Student: The target is a nuclear transport factor 2 family protein from Actinomycetes: MPAHGGFAPAPEDVEEVLAWFARYDALAVARDIEAMADQAMFPVNEVTDGQAETCDRERFVAQMTQELGGAGDIAMESARTPHFINENLVFVVTDATITAAGHSQQVRYGDLLVRCGGEWKFQTMVQGGWGES

The starting binder is an antibody Fv, numbered sequentially along each chain: VH: QVQLVQSGAEVKKPGASVKVSCKASGYNFFDYQINWMRQAPGQGLEWMGWINILLAYPKYADKFQGRVTFTLDTSISTAYMELSRLRSDDTAVYYCARSVNFSRYLDYWGQGTLVTVSS VL: DVVMTQSPLSLPVTLGQPASISCRSSQSVLDSSGYNWLHWYLQKPGQSPQLLIYKASNRFSGVPDRFSGSGSGTDFTLKISRVEAEDVGVYYCMQSLELPYTFGQGTKLEIK

How does it sit?

Tutor: All structures and mutation effects here are computed predictions, not measurements. VH CDR2 lays Leu54 against target Ile98, Gln105 and Val107, while VH CDR3 rests Phe102 on a target helix. VL CDR1 meets the target between Glu53 and Arg59. Each variant builds on, and is compared with, the best design so far, the incumbent.

Student: Take VH Tyr32 to His, VH Ile53 to Pro and VL Tyr35 to Asn. The tyrosines hydrogen-bond to the target backbone at Gly129 and Thr54 respectively, and the isoleucine grazes target His103. What happens?

Tutor: The variant ranks lower, with no reliable placement on the target. Lost tyrosine contacts or a proline-distorted loop could be responsible.

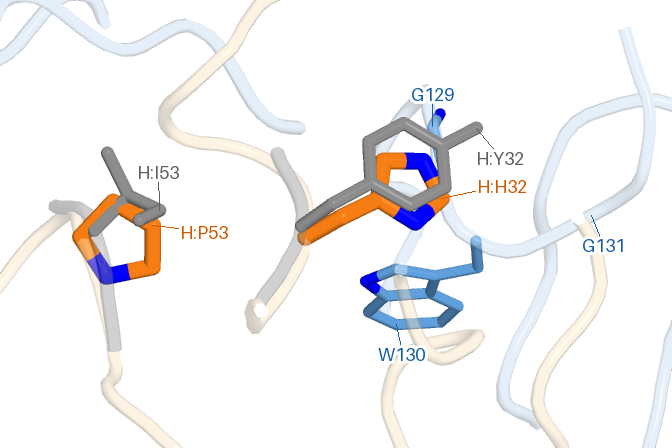
VH Tyr32 to His and Ile53 to Pro near target Gly129 and Trp130, with old side chains gray, new ones orange and target residues blue. Each close-up shows one of several predicted models, with close polar atoms joined by dashes; some don't hold up in repeat predictions, and the text doesn't count them.

Student: What about VL Tyr35 to Lys alone? Besides its hydrogen bond, the tyrosine lies against target Glu53 and Arg59.

Tutor: Predicted binding is reduced, and the pose is uncertain. Lysine might suit the glutamate, but it lacks the flat ring and may repel the arginine.

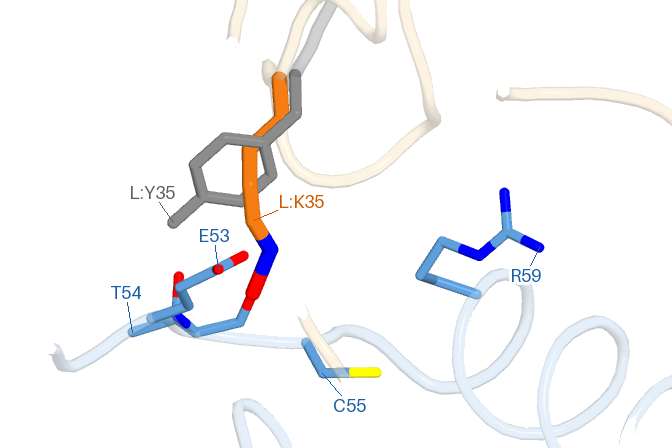
VL Tyr35 to Lys beside target Glu53, Thr54 and Arg59.

Student: And VH Phe30 to Leu, VH Leu54 to Ile and VL Ser33 to Asp? Both VH residues touch target Gln105, and the serine hydrogen-bonds to target Asp56.

Tutor: This ranks lower and has no dependable pose. Repulsion between the aspartates is plausible, though no mutation is isolated.

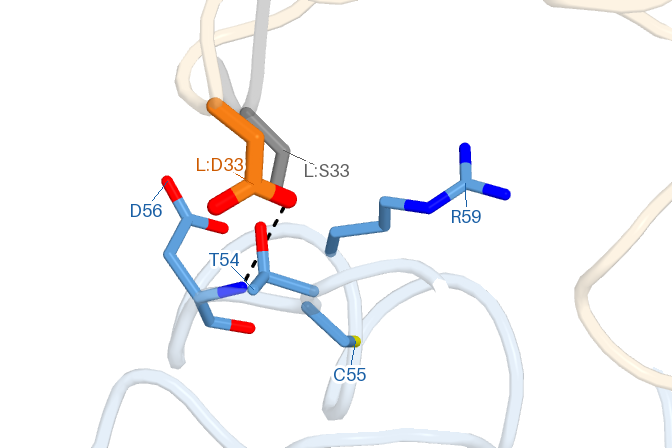
VL Ser33 to Asp near target Asp56 and Arg59.

Student: VH Phe102 presses against target Gln63, Met64 and Glu67. How does Phe102 to Asp fare?

Tutor: It is predicted to bind worse, with no clear docking. It probably sacrifices hydrophobic packing while bringing negative charge toward target Glu67.

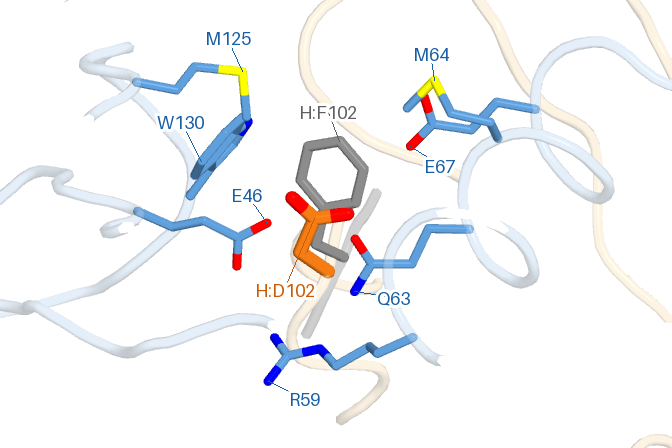
VH Phe102 to Asp beside target Gln63, Met64 and Glu67.

Student: Suppose VH Phe102 to Met comes with VH Phe30 to Gln and VL Ser32 to Arg? That serine hydrogen-bonds to target Asp56 and touches Glu58.

Tutor: The variant ranks lower and cannot be placed with confidence. Methionine may replace the ring poorly, or arginine may crowd the serine's site.

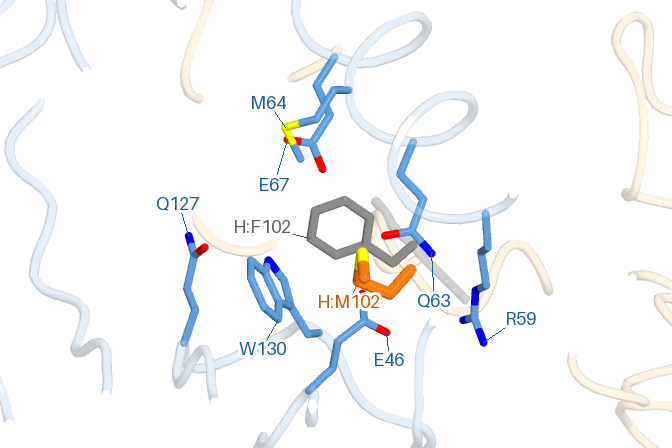
VH Phe102 to Met among target Gln63, Met64 and Glu67.

Student: VH Gln33 only brushes target Glu67. What does Gln33 to Lys do?

Tutor: Predicted binding is improved, and this variant replaces the start as incumbent. Lysine forms a salt bridge with that glutamate, which likely explains the gain.

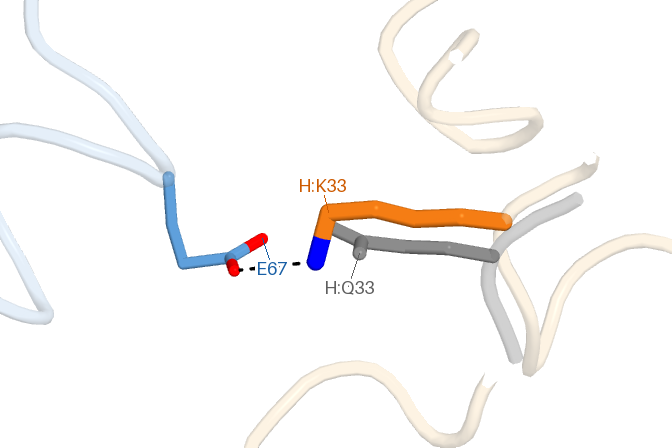
VH Gln33 to Lys beside target Glu67.

Student: VH Ala56 sits just within reach of target Ala101 and His103. What about Ala56 to Val?

Tutor: Predicted binding is essentially unchanged, so the incumbent stays. Valine nestles against target Ala100 and Ala101, but that packing apparently adds little.

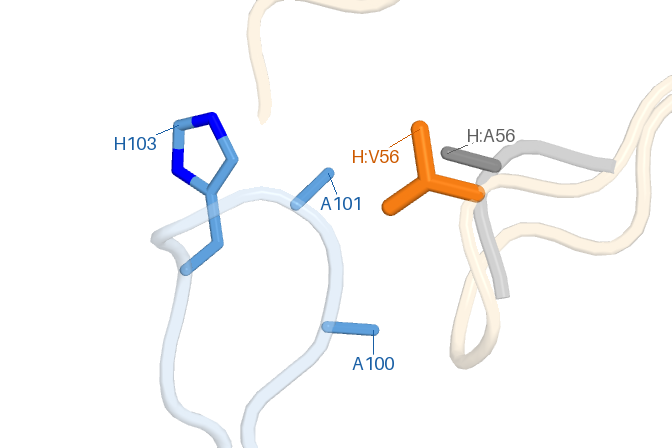
VH Ala56 to Val near target Ala100, Ala101 and His103.

Student: And VH Leu55 to Asp, where the leucine leans on target Ile74?

Tutor: It ranks lower. Aspartate still touches the isoleucine, but hydrogen bonds vanish between VH Asn52 and target Glu67, and between VH Tyr57 and target Gly70. A charge on this hydrophobic patch probably unsettles the loop.

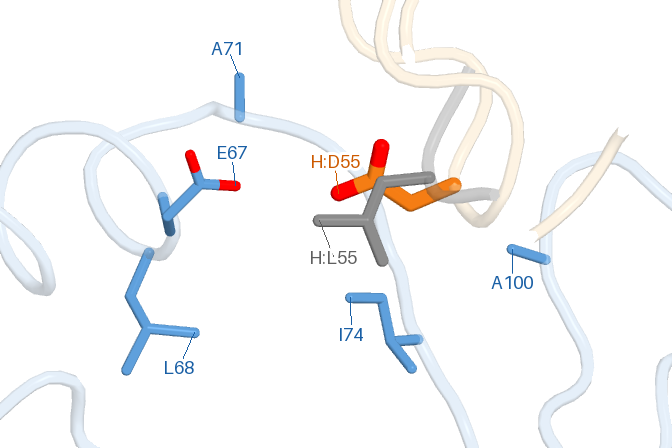
VH Leu55 to Asp near target Leu68, Ala71 and Ile74.

Student: Consider Phe30 to Val, Asp31 to Gly and Val100 to Arg, all in VH. The old residues respectively touch target Gln105, graze Gly129 and rest on Trp130.

Tutor: The trio ranks higher and becomes the incumbent. VH Arg100 forms salt bridges with target Asp49 and Glu132, while VH Val30 and Asn28 gain contact with target Trp130. Charge pairing is an attractive explanation, but the credit cannot be divided.

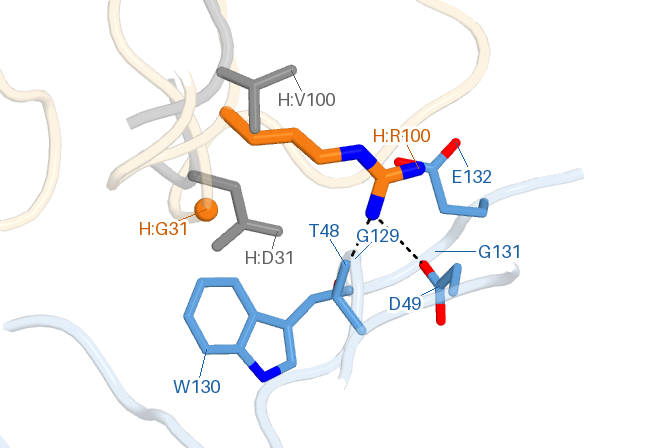
VH Val100 to Arg and Asp31 to Gly near target Asp49, Trp130 and Glu132.

Student: What of VH Asn28 to Trp, VH Arg104 to Thr and VL Lys55 to Tyr? The asparagine hydrogen-bonds to target Trp130, the arginine to target Gln63, and the lysine pairs with target Glu53.

Tutor: It ranks about level, so none is kept. Tryptophan spreads over target Val107 and Gln127 through Gly129, and tyrosine hydrogen-bonds to target Arg59. Threonine makes no lasting contact, and salt bridges to target Glu53 and Asp49 disappear. Gains and losses may cancel.

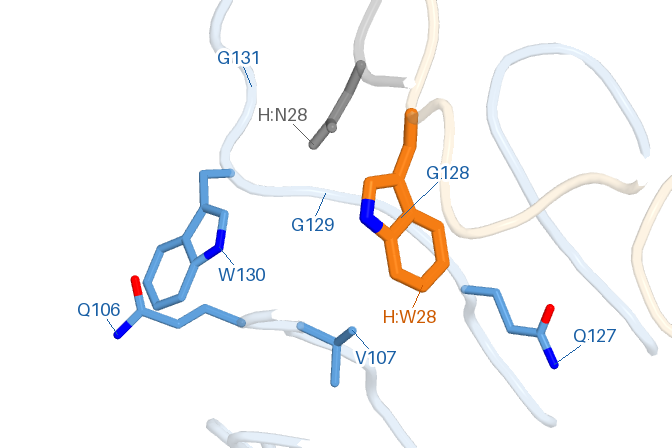
VH Asn28 to Trp near target Val107, Gln127 and Trp130.

Student: How about VH Asn28 to Ile, VL Tyr35 to Asn and VL Trp37 to Lys? Those residues currently lie against target Trp130, Glu53 and Arg59, respectively.

Tutor: Predicted binding is reduced. The first two positions lose their hydrogen bonds to the target backbone, and lysine pairs with target Glu53 but sits near Arg59. Lost bonds and repulsion may outweigh the new salt bridge.

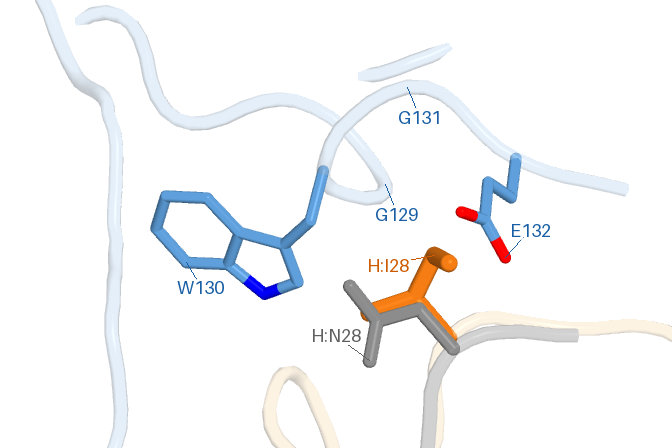
VH Asn28 to Ile beside target Gly129 and Trp130.

Student: VH Tyr32 now hydrogen-bonds to target Glu132. What follows from Tyr32 to Pro?

Tutor: Predicted binding is about the same, and tyrosine stays. Proline settles against target Trp130 while VH Asn28 loses contacts there, perhaps an even trade.

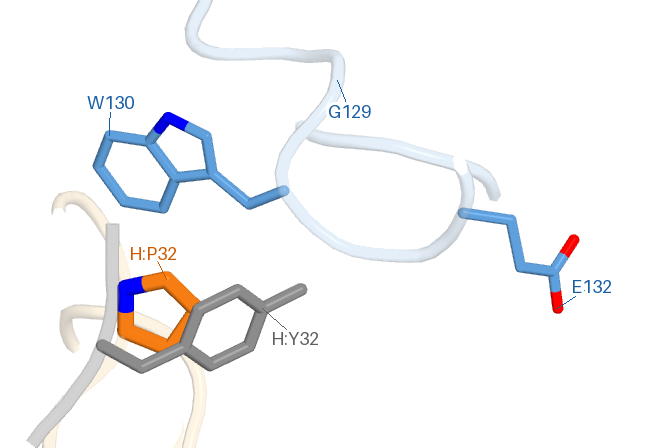
VH Tyr32 to Pro near target Trp130 and Glu132.

Student: And VH Arg104 to Tyr, replacing the arginine that hydrogen-bonds to target Gln63?

Tutor: It is predicted to bind better and is carried forward. Tyrosine lies along target Gln63 and Glu67 and hydrogen-bonds to the latter, as the backbone of VH Phe102 now does. A ring with a polar tip seems to fit this helix more closely.

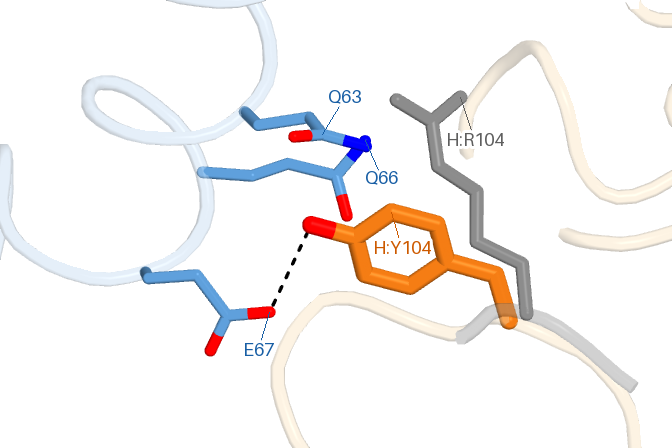
VH Arg104 to Tyr beside target Gln63, Gln66 and Glu67.

Student: VH Leu54 contacts target Ile98, Gln105 and Val107. How does Leu54 to Tyr compare?

Tutor: It ranks lower. Tyrosine keeps target Ile98 and Val107 but loses Gln105, and VH Asn28 loses its packing against target Trp130. The larger ring may fit this strand surface awkwardly.

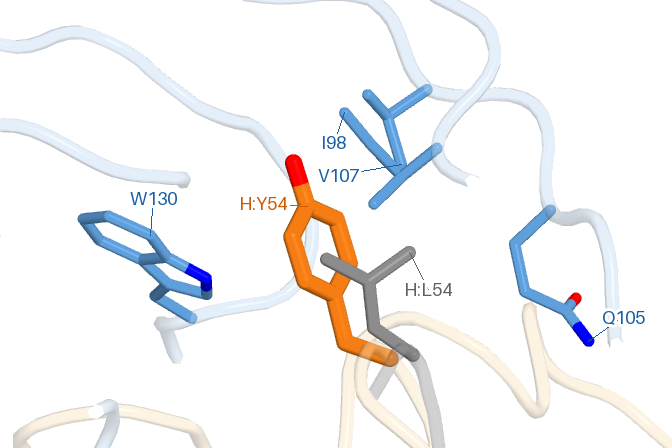
VH Leu54 to Tyr near target Ile98, Gln105 and Val107.

Student: Take VH Tyr104 to Thr, VL Ser33 to Tyr and VL Tyr35 to Trp. The existing residues hydrogen-bond to target Glu67, Asp56 and Thr54, respectively.

Tutor: This ranks far lower, leaving no trustworthy pose. Removing a ring from the helix while enlarging both VL residues may disrupt two patches at once.

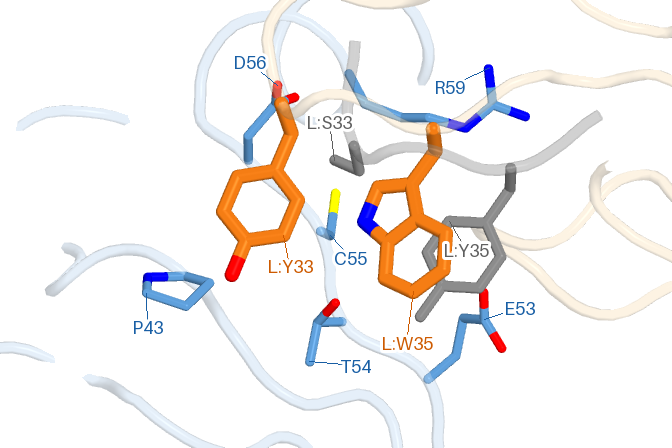
VL Ser33 to Tyr and Tyr35 to Trp near target Glu53, Asp56 and Arg59.

Student: What about VH Tyr27 to Phe, Asn52 to Arg and Ala56 to Val? The tyrosine skims target Gly131, the asparagine hydrogen-bonds to target Glu67, and the alanine grazes target Ala100, Ala101 and His103.

Tutor: Predicted binding is improved, making this the incumbent. Arginine forms a salt bridge with target Glu67 and hydrogen-bonds to its backbone. Valine packs where alanine grazed, and phenylalanine has no steady partner. Since the valine alone made little difference earlier, arginine is the likeliest contributor, though it is not isolated.

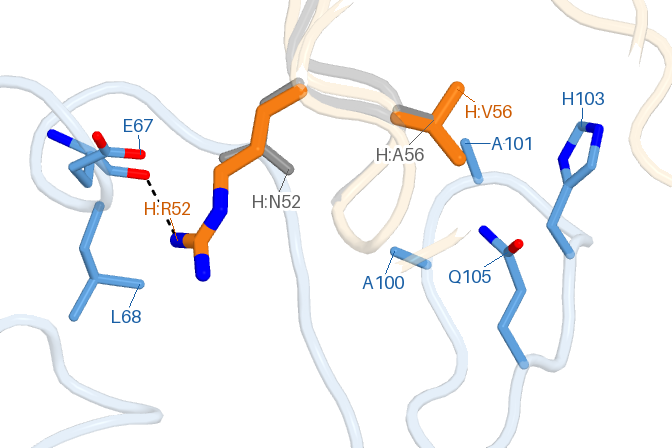
VH Ala56 to Val and Asn52 to Arg near target Glu67, Ala100, Ala101 and His103.

Student: Which design is best overall?

Tutor: That one, which ranks far higher than the start and has a confidently predicted interface. It carries VH Phe27, Val30, Gly31, Lys33, Arg52, Val56, Arg100 and Tyr104, with VL unaltered: VH: QVQLVQSGAEVKKPGASVKVSCKASGFNFVGYKINWMRQAPGQGLEWMGWIRILLVYPKYADKFQGRVTFTLDTSISTAYMELSRLRSDDTAVYYCARSRNFSYYLDYWGQGTLVTVSS VL: DVVMTQSPLSLPVTLGQPASISCRSSQSVLDSSGYNWLHWYLQKPGQSPQLLIYKASNRFSGVPDRFSGSGSGTDFTLKISRVEAEDVGVYYCMQSLELPYTFGQGTKLEIK

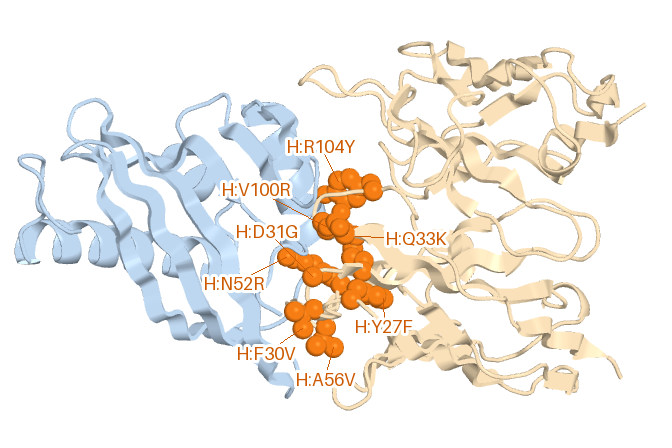
The whole final complex, target pale blue and binder pale orange, with side chains that differ from the start as orange spheres.

Student: So what does this target want from a binder?

Tutor: The predictions favor surrounding target Glu67 with positive side chains at VH 33 and 52 and aromatic rings at VH 102 and 104. Arginine at VH 100 pairs with target Asp49, although its benefit, like that of VH Arg52, appears only in combination. Leucines at VH 54 and 55 suit the hydrophobic patches around target Ile98 and Ile74. In VL, the favored design keeps small hydrogen-bonding serines at 32 and 33 against target Asp56, and tyrosine at 35.

The predictions argue against aspartate at VH 55 or 102, tyrosine at VH 54 and lysine at VL 35. Extra contact alone need not improve predicted binding, especially when it costs existing hydrogen bonds or salt bridges.